# Designing an antibody against an XRE family transcriptional regulator from *Skermanella*

The target is an XRE family transcriptional regulator from *Skermanella*; the sequence shown may be one domain of it.

Target, numbered from 1: MKTRSFRIDKRYYAYLRLVSDIKHALTQALAEEHAERGLTMADMARVLDVDRSHISRKLSGETNMTLETLADLAYALGRPVRVSLPPRDVESRQSGE

Starting antibody, heavy-chain and light-chain variable domains, each numbered sequentially from 1: VH: QVQLQQPGTDLVKPGASVKLSCKASGYTITSYVMHWVKQRPGQGLEWIGNIIPRKGTTNQNEKFKNKATLTVDKSSSTAYMHLSSLTSEDSAVYYCAILILFLHYWGQGTTLTVSS VL: DIVMTQSQKFMSTSVGDRVSVTCKASQNIGSEVAWYQQKPGQSPKALIYSADLRNSGVPDRFTGSGSGTDFTLTISDVQSEDLTEYFCEQYYSRFSTFGGGTKLEIK

Modelled complex:
């Protein structure tokens, strides 16, 4: 169930993109860890002491994710999270914001 | 929206080799483990193997270890499967696919016909 | 290799019925099973992952169950478009395998 689907503005759009990027990065990491060493979503659920459906909902984009949840998922994957906020180029600032 | 583009058909003679392609678009190919699956006419699905594009490492079904070689060209976002020493038993539809839990994308498949 | 056995290659059913497609693993694979639907001339479509979790956009009439070695895909209130072929897959191992398939036919 979406809790913010009734209004779209530039800030909400930025939020949706961030959520999508994070979930794809986490899902990519899981696919690689599985192919390399057999890590499963069930293994992640066991490490984090949560139900598989909780992990599935976060990875699929059906619910919002807290920073704590992101950290937990990355921990279960054995992968660090790195964050950057690069400056916009001049063209991007003039065209969109 | 990842899309996996495969040629529709390929016709080759017995004893030849072929290199099947799978071009990814809509997201970065190096982001996904790529799977290859064989389906003979009227038959089930048979997993051939996968490749981890970041490293180029593979897992392969033992049945195909001397038949198939999996590679990725990151610069063109294209995965390849090289099939050697073709026989009529290699006539099948070959799919490339991204298969991870809820995330699934299948190519349309390439129909390979090995015929004299 | 982990063998996934779908013991029935064909099953007859009627629109509106409940039907269950079964899949048996040659060893305990926990819940690392996916179910696929394939219509003639089309690529497979993922229905279920992790034995009982439905993929987005898949109708509620499709449910998965089981763990260990015995897995079931149940279709309640069968629709005409459901009369096609179903495959299980194990991804417990890095070396995936598929079941042989079960085709649902009109009774």
């Amino acid at each position: 169930m979406k809790t913010r689907s009734f209004r779209i503005d530039k800030r909400y759009y930025a939020y949706l993109r961030l959520v999508s990027d994070i979930k794809h990065a986490l899902t990519q990491a899981l696919a690689e860890e599985h192919a390399e060493r057999g890590l499963t979503m069930a293994d992640m659920a066991r490490v984090l002491d949560v139900d598989r459906s909780h992990i599935s909902r976060k990875l699929s984009g059906e619910t919002n994710m807290t920073l704590e949840t992101l950290a937990d998922l990355a921990y279960a994957l054995g992968r660090p999270v790195r964050v950057s906020l690069p400056p916009r180029d001049v063209e991007s600032r003039q065209s969109g914001e | 929206q990842v899309q996996l583009q495969q040629p529709g058909t390929d016709l080759v003679k017995p004893g030849a080799s072929v290199k099947l392609s799978c071009k990814a678009s809509g997201y970065t190919i190096t982001s996904y483990v790529m799977h290859w699956v064989k389906q003979r006419p009227g038959q089930g699905l048979e997993w051939i193997g996968n490749i981890i594009p970041r490293k180029g490492t593979t897992n392969q079904n033992e049945k195909f270890k001397n038949k198939a070689t999996l590679t990725v060209d990151k610069s063109s976002s294209t995965a390849y499967m090289h099939l050697s020493s073709l026989t009529s038993e290699d006539s099948a539809v070959y799919y490339c696919a991204i298969l991870i839990l809820f995330l699934h994308y299948w190519g349309q498949g390439t129909t390979l016909t090995v015929s004299s | 290799d982990i063998v996934m056995t779908q013991s029935q290659k064909f099953m007859s059913t009627s629109v509106g019925d409940r039907v269950s497609v079964t899949c048996k693993a040659s060893q305990n694979i926990g819940s690392e099973v996916a179910w696929y639907q394939q219509k003639p001339g089309q690529s497979p479509k993922a229905l279920i992952y992790s034995a009982d979790l439905r993929n987005s956009g898949v109708p509620d009439r499709f449910t998965g169950s089981g763990s260990g070695t015995d897995f079931t895909l149940t279709i309640s209130d069968v629709q005409s478009e459901d009369l096609t072929e179903y495959f299980c897959e194990q991804y417990y191992s890095r070396f995936s395998t598929f079941g042989g398939g079960t085709k649902l036919e009109i009774k």

Every structure and binding effect described here is computed; none has been measured.

## 1. Heavy-chain R54T with light-chain S50A, D52E and L53N

If the starting antibody, the first parent, is edited by heavy-chain R54T and light-chain S50A, D52E and L53N, it is predicted to bind the target less strongly. In the parent, heavy-chain R54 in CDR-H2 forms a salt bridge with the target's E32, and T54 makes no lasting contact. The other three changes sit in CDR-L2, around the target's R52. S50 hydrogen-bonds to R52 through both backbone and side chain, D52 forms a salt bridge with it, and L53 packs against R52 and S53. A50 and N53 make only slight contacts elsewhere, and E52 makes none that lasts. The likely reason is the loss of charge pairing and polar contact, but the four changes cannot be separated. The parent stays.

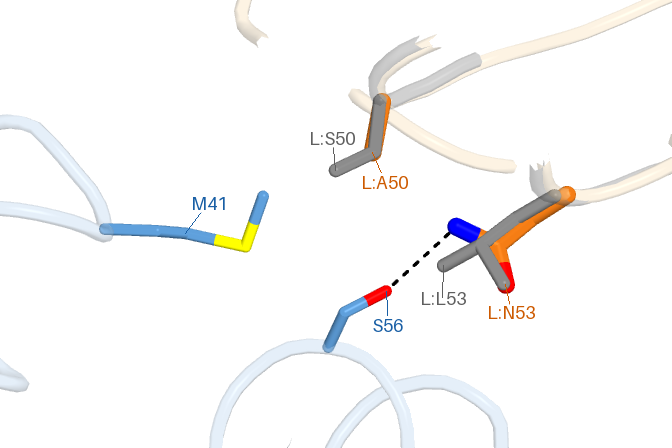
Light-chain L53N and S50A near the target's M41 and S56, with the old binder laid onto the new pose: old side chains gray, new ones orange, target residues blue. In every panel, a dashed line is a polar contact in that particular model; the text goes by what most predictions agree on, which may be fewer bonds.

## 2. Light-chain S31A, S50L, S93A and R94S

The light-chain S31A, S50L, S93A and R94S variant looks, by prediction, like a much worse binder than the parent. In the parent, S50 in CDR-L2 makes its two hydrogen bonds to the target's R52, while R94 in CDR-L3 lies against A35, E36 and R37. S31 in CDR-L1 and S93 in CDR-L3 only graze the target, at R52 and H34. The variant has no reliable modelled pose, so its new contacts cannot be read. Leucine cannot replace serine's side-chain hydrogen bond, and serine is much shorter than arginine and uncharged, so either change could plausibly hurt. The parent is kept.

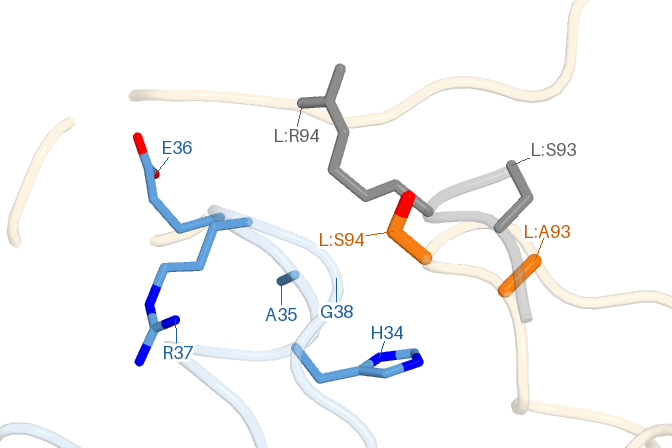
Light-chain R94S and S93A near the target's H34, A35, E36, R37 and G38.

## 3. Heavy-chain Y27S and N59T with light-chain R94D

Think of heavy-chain Y27S and N59T with light-chain R94D as a large predicted downgrade to binding. In the parent, Y27 in CDR-H1 packs on the target's H24, the side chain of N59 in CDR-H2 hydrogen-bonds to the backbone of A35, and light-chain R94 packs across A35, E36 and R37. Again the variant gives no dependable pose. R94D reverses a charge beside the target's acidic E36, which may well be unfavorable, but the trial does not isolate it from the other two changes. The parent carries on unchanged.

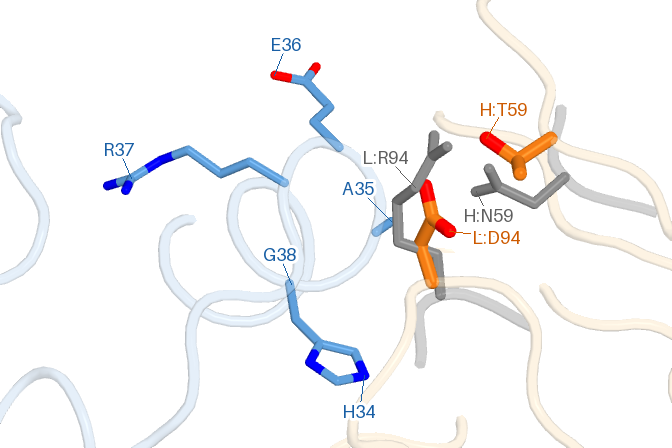
Light-chain R94D and heavy-chain N59T near the target's H34, A35, E36, R37 and G38.

## 4. Heavy-chain S31D and L101A with light-chain E32H

If the parent is edited by heavy-chain S31D and L101A and light-chain E32H, it is predicted to bind far less strongly. Heavy-chain S31, in CDR-H1, only brushes the target's Q28. L101, in CDR-H3, packs on L30 and M41, and light-chain E32, in CDR-L1, packs on T40. No trustworthy pose exists for the variant, so the fate of these contacts is unknown. Alanine offers less side chain for packing than leucine, which may contribute, but the two changes of charge are equally open to blame. None of the three is carried forward.

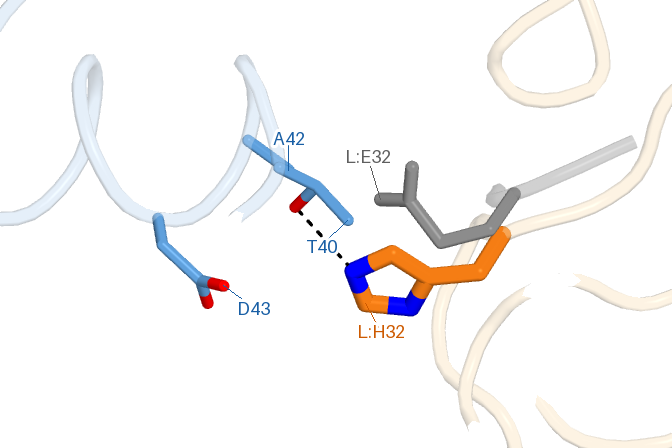
Light-chain E32H near the target's T40, A42 and D43.

## 5. Heavy-chain L101P

The heavy-chain L101P variant looks, in the predictions, like a better binder than the parent. This single change in CDR-H3 swaps a flexible leucine for a rigid proline. L101 packs on the target's L30 and M41; P101 keeps only M41. The neighboring I100 also gives up L30, and light-chain S50 loses its side-chain hydrogen bond to R52. In return, heavy-chain F102 now packs on M41, and S31 hydrogen-bonds to H24 and, through its backbone, to Q28. Proline's rigidity may help the loop hold a shape that favors these neighbors. L101P is carried forward, and this variant becomes the parent.

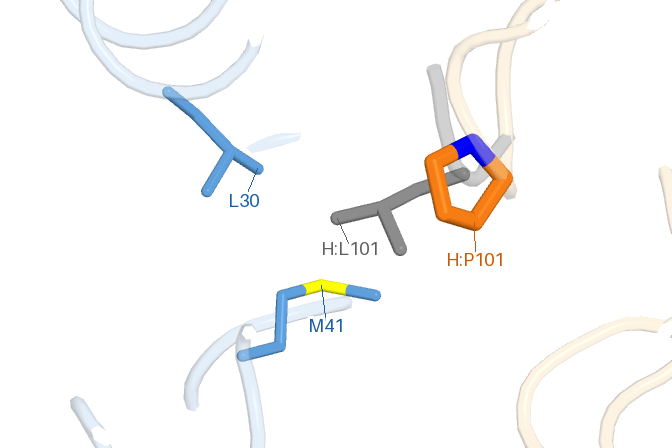
Heavy-chain L101P near the target's L30 and M41.

## 6. Heavy-chain N59R and F102L with light-chain L53F

Think of heavy-chain N59R and F102L with light-chain L53F as a predicted downgrade to binding. In CDR-H2, R59 keeps the side-chain hydrogen bond to the backbone of the target's A35. In CDR-H3, F102 packs on T27, M41, L59 and S60, whereas L102 reaches only L59 and S60. In CDR-L2, F53 touches more than L53 did, adding R52 and S56 to S53, yet light-chain Y49 loses its packing on S56. The smaller, non-aromatic side chain at heavy-chain 102 is a plausible cause, though not a proven one among three changes. The parent stands.

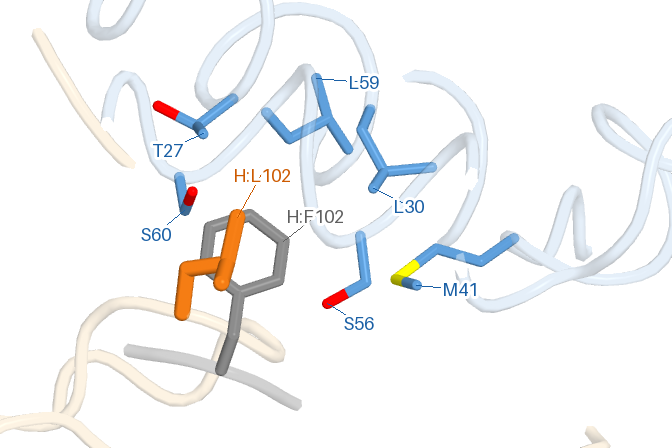
Heavy-chain F102L near the target's T27, L30, M41, S56, L59 and S60.

## 7. Heavy-chain N59S and I100L with light-chain E32P and R94A

If the parent is edited by heavy-chain N59S and I100L and light-chain E32P and R94A, it is expected to bind far less strongly. All four positions touch the target in the parent: N59 hydrogen-bonds to the backbone of A35, I100 in CDR-H3 packs on T27 and A31, light-chain E32 packs on T40, and light-chain R94 packs on A35 and R37. The variant's pose is too uncertain to show what replaces them. R94A removes most of a long, charged side chain, a likely contributor that cannot be singled out here. The parent is retained.

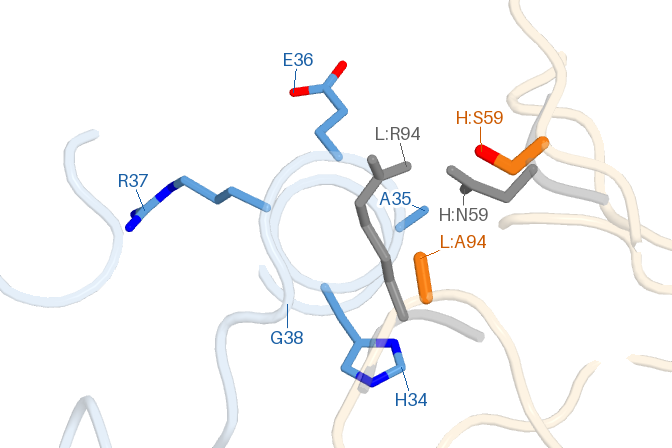
Light-chain R94A and heavy-chain N59S near the target's H34, A35, E36, R37 and G38.

## 8. Heavy-chain Y27S, L99M and L103W with light-chain S31H

The variant with heavy-chain Y27S, L99M and L103W and light-chain S31H looks, as modelled, like a better binder than the parent. Heavy-chain 27 and 99 have no lasting target contact before or after. In CDR-H3, L103 only grazes the target's T27, whereas W103 packs on both H24 and T27. Light-chain H31 packs on R52, as S31 did, and light-chain S50 regains its side-chain hydrogen bond to R52. Heavy-chain S31 and Y32 lose contacts with H24, and Y32 also leaves T27. Tryptophan's large aromatic surface is a reasonable explanation, but the gain belongs to the set. All four changes are carried into the new parent.

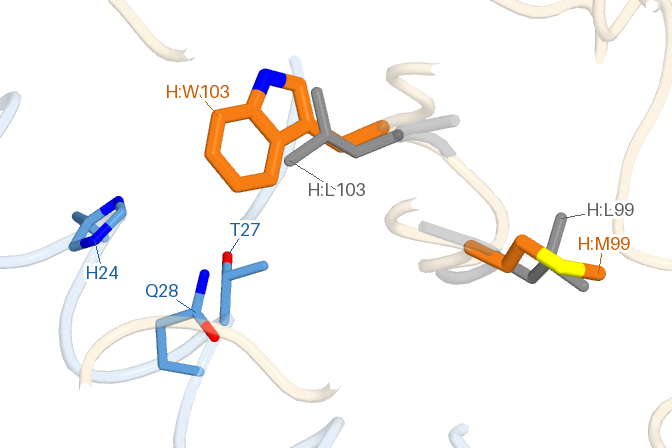
Heavy-chain L103W and L99M near the target's H24, T27 and Q28.

## 9. Heavy-chain F102V with light-chain E32T and Y49I

Think of heavy-chain F102V with light-chain E32T and Y49I as a large predicted downgrade to binding. V102 still packs on the target's T27, L59 and S60 but loses M41. Light-chain Y49, a framework residue, packs on M41 and S56 and hydrogen-bonds to S56; I49 keeps only M41. T32 makes a much lighter contact with T40 than E32 did. Some contacts appear elsewhere, including heavy-chain P101 on L30, without rescuing the prediction. Two aromatic side chains are lost together, and one of them also supplied a hydrogen bond, which may account for much of the drop. The parent does not change.

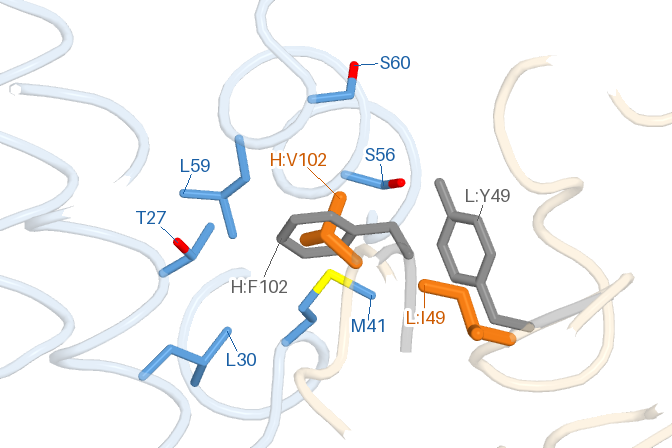
Heavy-chain F102V and light-chain Y49I near the target's T27, L30, M41, S56, L59 and S60.

## 10. Heavy-chain I52L with light-chain Y49P and S50G

If the parent is edited by heavy-chain I52L and light-chain Y49P and S50G, it is predicted to bind far less strongly. In CDR-H2, L52 packs on the target's E32, A35 and E36 just as I52 did. The light chain fares differently: P49 has no lasting contact where Y49 held M41 and S56, and G50 merely skims R52 where S50 made two hydrogen bonds. The losses therefore point toward the light chain, where an aromatic hydroxyl-bearing side chain and a polar one have both gone, though their shares are unknown. The parent remains in place.

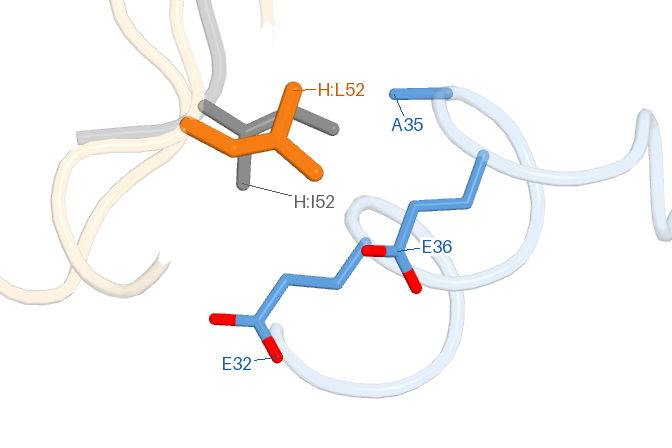
Heavy-chain I52L near the target's E32, A35 and E36.

## 11. Heavy-chain R54T and N59Y with light-chain D52T

The heavy-chain R54T and N59Y, light-chain D52T variant looks, by prediction, like a much worse binder than the parent. At heavy-chain 54, a salt bridge with the target's E32 becomes a hydrogen bond; at light-chain 52, a salt bridge with R52 does the same. Y59 packs on A35 and E36 but no longer hydrogen-bonds to the A35 backbone. Heavy-chain I100 also leaves T27, and light-chain Y49 and L53 lose packing on S56 and S53. Replacing two charged partners with neutral threonines is a likely weakness, with N59Y as a possible accomplice. The parent is unchanged.

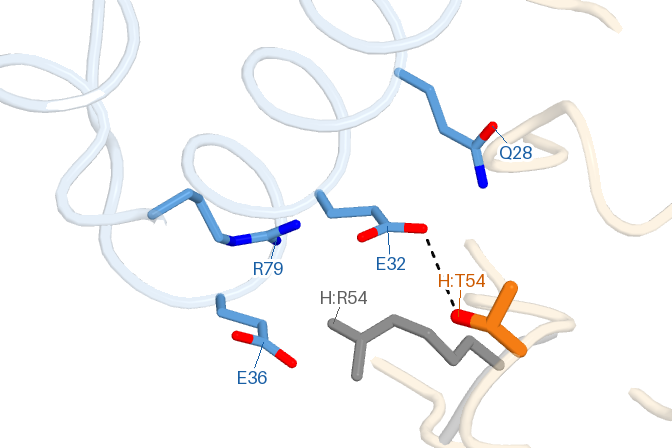
Heavy-chain R54T near the target's Q28, E32, E36 and R79.

## 12. Light-chain L53I

Think of light-chain L53I as a predicted downgrade to binding. This lone change in CDR-L2 exchanges leucine for an isomer of the same size, branched closer to the backbone. L53 packs on the target's S53, while I53 packs on S56 instead. The difference in side-chain shape may explain the shift, but swapping one serine contact for another does not clearly explain why the prediction worsens. The parent keeps L53.

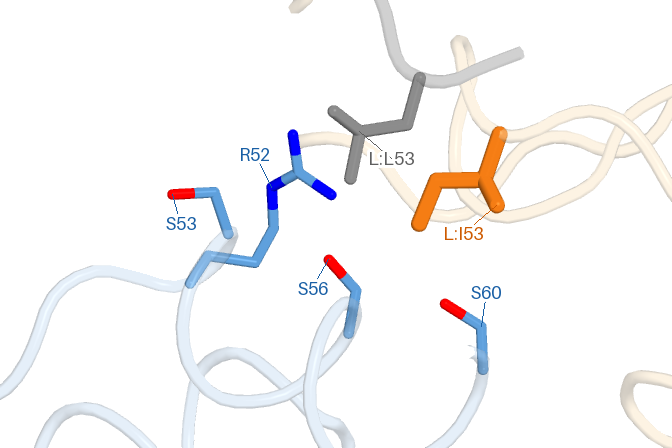
Light-chain L53I near the target's R52, S53, S56 and S60.

## 13. Heavy-chain P101L and W103L with light-chain H31S

If the parent is edited by heavy-chain P101L and W103L and light-chain H31S, it is predicted to bind far less strongly. These changes restore the starting residues at all three positions. L101 makes only slight contacts with the target's T27, L30, L59 and S60, where P101 packed on M41. L103 has no lasting contact, where W103 packed on H24 and T27. F102, between them, loses T27, M41 and L59. Light-chain S31 still packs on R52, so the visible damage lies in CDR-H3, perhaps because it loses both a rigid residue and a large aromatic one. The parent holds.

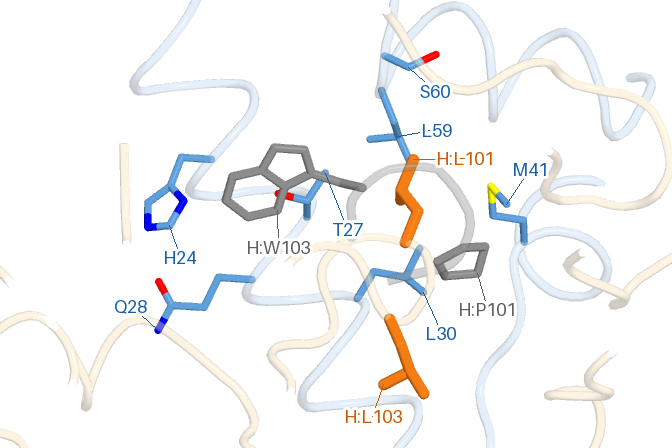
Heavy-chain P101L and W103L near the target's H24, T27, Q28, L30, M41, L59 and S60.

## 14. Light-chain I29V

The light-chain I29V variant looks, in the predictions, like neither a better nor a worse binder than the parent. Position 29 lies in CDR-L1 and has no lasting target contact with either residue. Around it, heavy-chain Y32 gains packing on the target's T27 and Q28, light-chain H31 gains a hydrogen bond to R52, and heavy-chain I52 loses E32. A slightly smaller hydrophobic residue away from the target would be expected to matter little. The change is not carried forward.

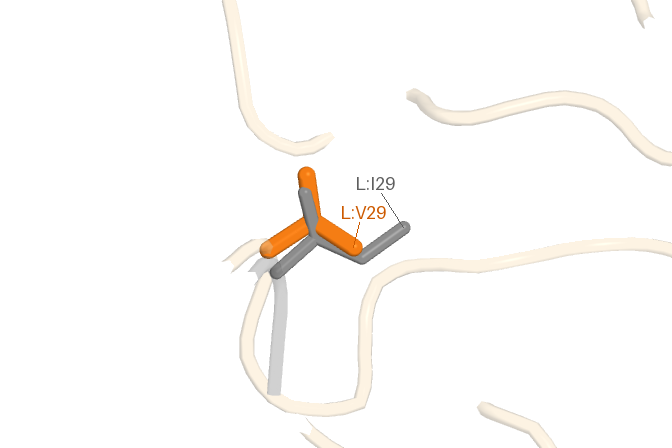
Light-chain I29V, with no target residue close enough to be drawn.

## 15. Heavy-chain V33K with light-chain E32I and L53S

Think of heavy-chain V33K with light-chain E32I and L53S as a large predicted downgrade to binding. In the parent, V33 in CDR-H1 packs on the target's A31, E32 and A35, light-chain E32 packs on T40, and light-chain L53 packs on S53. The variant yields no reliable pose, so the replacements' contacts are unknown. Lysine is longer than valine and charged, which may suit a packed site beside two alanines poorly, but the trial cannot separate the three changes. The parent continues.

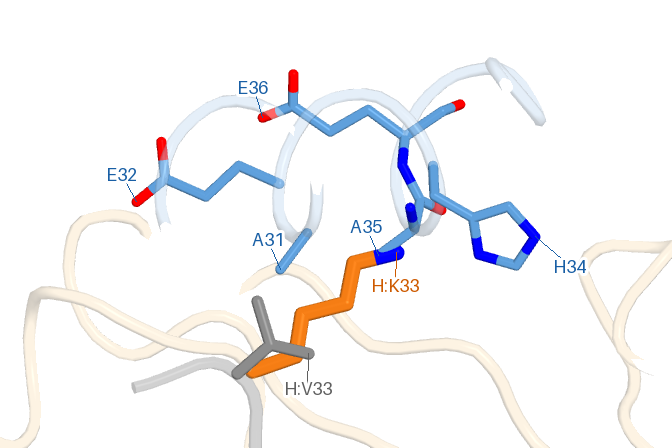
Heavy-chain V33K near the target's A31, E32, H34, A35 and E36, with the variant laid onto the earlier design's pose.

## 16. Heavy-chain S31G and T57S with light-chain F95L

If the parent is edited by heavy-chain S31G and T57S and light-chain F95L, it is predicted to bind the target more strongly. The edited residues themselves show little: G31 in CDR-H1 barely meets the target's Q28 and E32, and neither S57 in CDR-H2 nor L95 in CDR-L3 has a lasting contact. The gains come from neighbors of position 31. T28 now packs on H24, and Y32 packs on T27 and hydrogen-bonds through its side chain to the backbone of H24. Glycine's small size and flexibility may let CDR-H1 settle closer, though the other two changes cannot be excluded. All three are kept, and this variant becomes the parent.

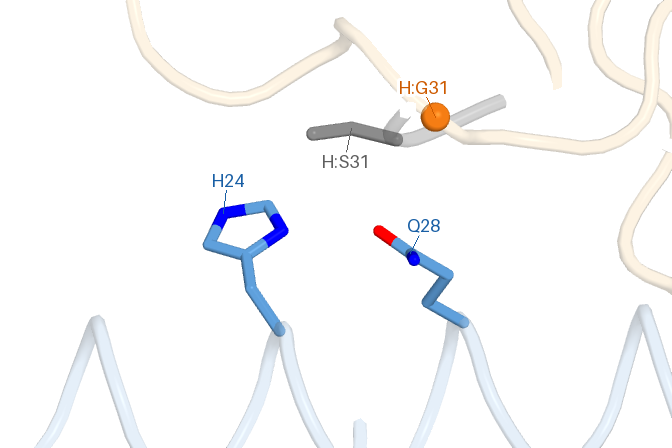
Heavy-chain S31G near the target's H24 and Q28.

## 17. Light-chain Y92M

The light-chain Y92M variant looks, as computed, like neither a better nor a worse binder than the parent. Y92, in CDR-L3, makes only light contact with the target's H34 and T40; M92 does much the same and also grazes G38. Heavy-chain Y32 gains packing on H24, and light-chain S93 gains a backbone hydrogen bond to H34. A residue at the edge of the contact probably has little to lose when one bulky side chain replaces another. The parent keeps Y92.

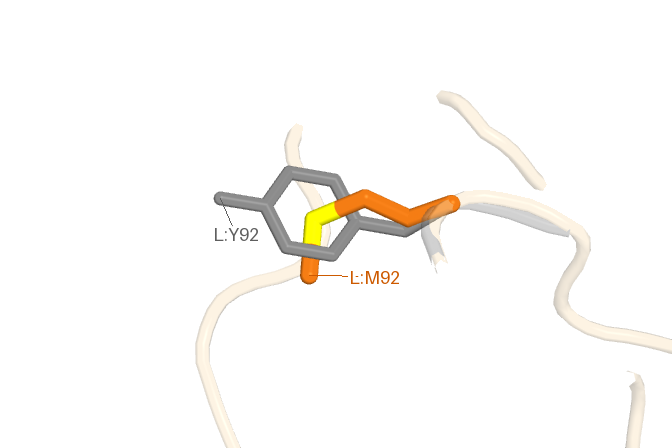
Light-chain Y92M, with no target residue close enough to be drawn.

## 18. Heavy-chain N59F

Think of heavy-chain N59F as a large predicted downgrade to binding. With no other change present, the effect belongs to this one. The side chain of N59 hydrogen-bonds to the backbone of the target's A35; F59 only brushes A35. CDR-H1 suffers too, as T28 loses its packing on H24 and Y32 loses its hydrogen bonds to that residue. Light-chain R94 gains hydrogen bonds to the backbones of A35 and E36, without making up the difference. Phenylalanine has no polar group to replace asparagine's amide, a likely reason for the drop. The parent keeps N59.

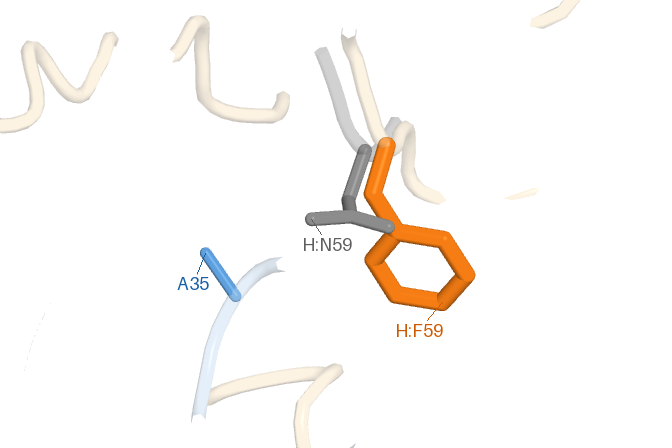
Heavy-chain N59F near the target's A35.

## The best design

The overall best is the variant with heavy-chain S31G and T57S and light-chain F95L, built on the earlier gains. Relative to the start it carries heavy-chain Y27S, S31G, T57S, L99M, L101P and L103W, and light-chain S31H and F95L. It is predicted to bind far more strongly than the starting antibody.

Final antibody, heavy chain and light chain: VH: QVQLQQPGTDLVKPGASVKLSCKASGSTITGYVMHWVKQRPGQGLEWIGNIIPRKGSTNQNEKFKNKATLTVDKSSSTAYMHLSSLTSEDSAVYYCAIMIPFWHYWGQGTTLTVSS VL: DIVMTQSQKFMSTSVGDRVSVTCKASQNIGHEVAWYQQKPGQSPKALIYSADLRNSGVPDRFTGSGSGTDFTLTISDVQSEDLTEYFCEQYYSRLSTFGGGTKLEIK

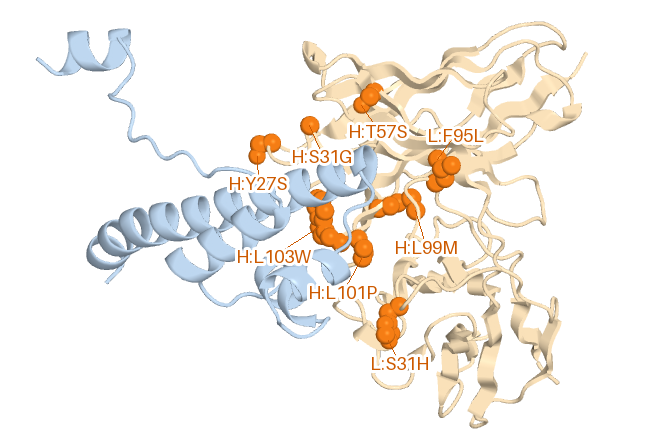
The whole final complex, target pale blue and binder pale orange, with the side chains that differ from the start as orange spheres.

## What this target wants from a binder

The predictions favor a CDR-H3 that is rigid and aromatic. Proline at heavy-chain 101 is the one improvement shown by a single change. Phenylalanine at 102 fills a site formed by the target's T27, M41, S56, L59 and S60, and the sets with leucine or valine there do worse. Tryptophan at 103 is favored, though only in sets.

In CDR-H2, keep asparagine at 59. Phenylalanine alone is heavily penalized, and no set containing threonine, serine, arginine or tyrosine improves, even though arginine keeps the hydrogen bond. Arginine at 54 suits the acidic E32; both sets with threonine there do worse.

On the light chain, the target's R52 favors serine at 50 and aspartate at 52. Glutamate at 52 keeps the charge but loses the contact, so length seems to matter too. Leucine at 53 is best left alone, as even isoleucine costs something. Tyrosine at 49 and arginine at 94 also look valuable, and glutamate at 32 may be, but these were changed only in sets.

There is more freedom at light-chain 29 and 92, where single changes are neutral. Heavy-chain 27 tolerates serine within an improved set, and 31 accepts glycine within another. What to avoid is losing charge opposite R52 or E32, trimming the aromatic residues that contact the target, and replacing N59.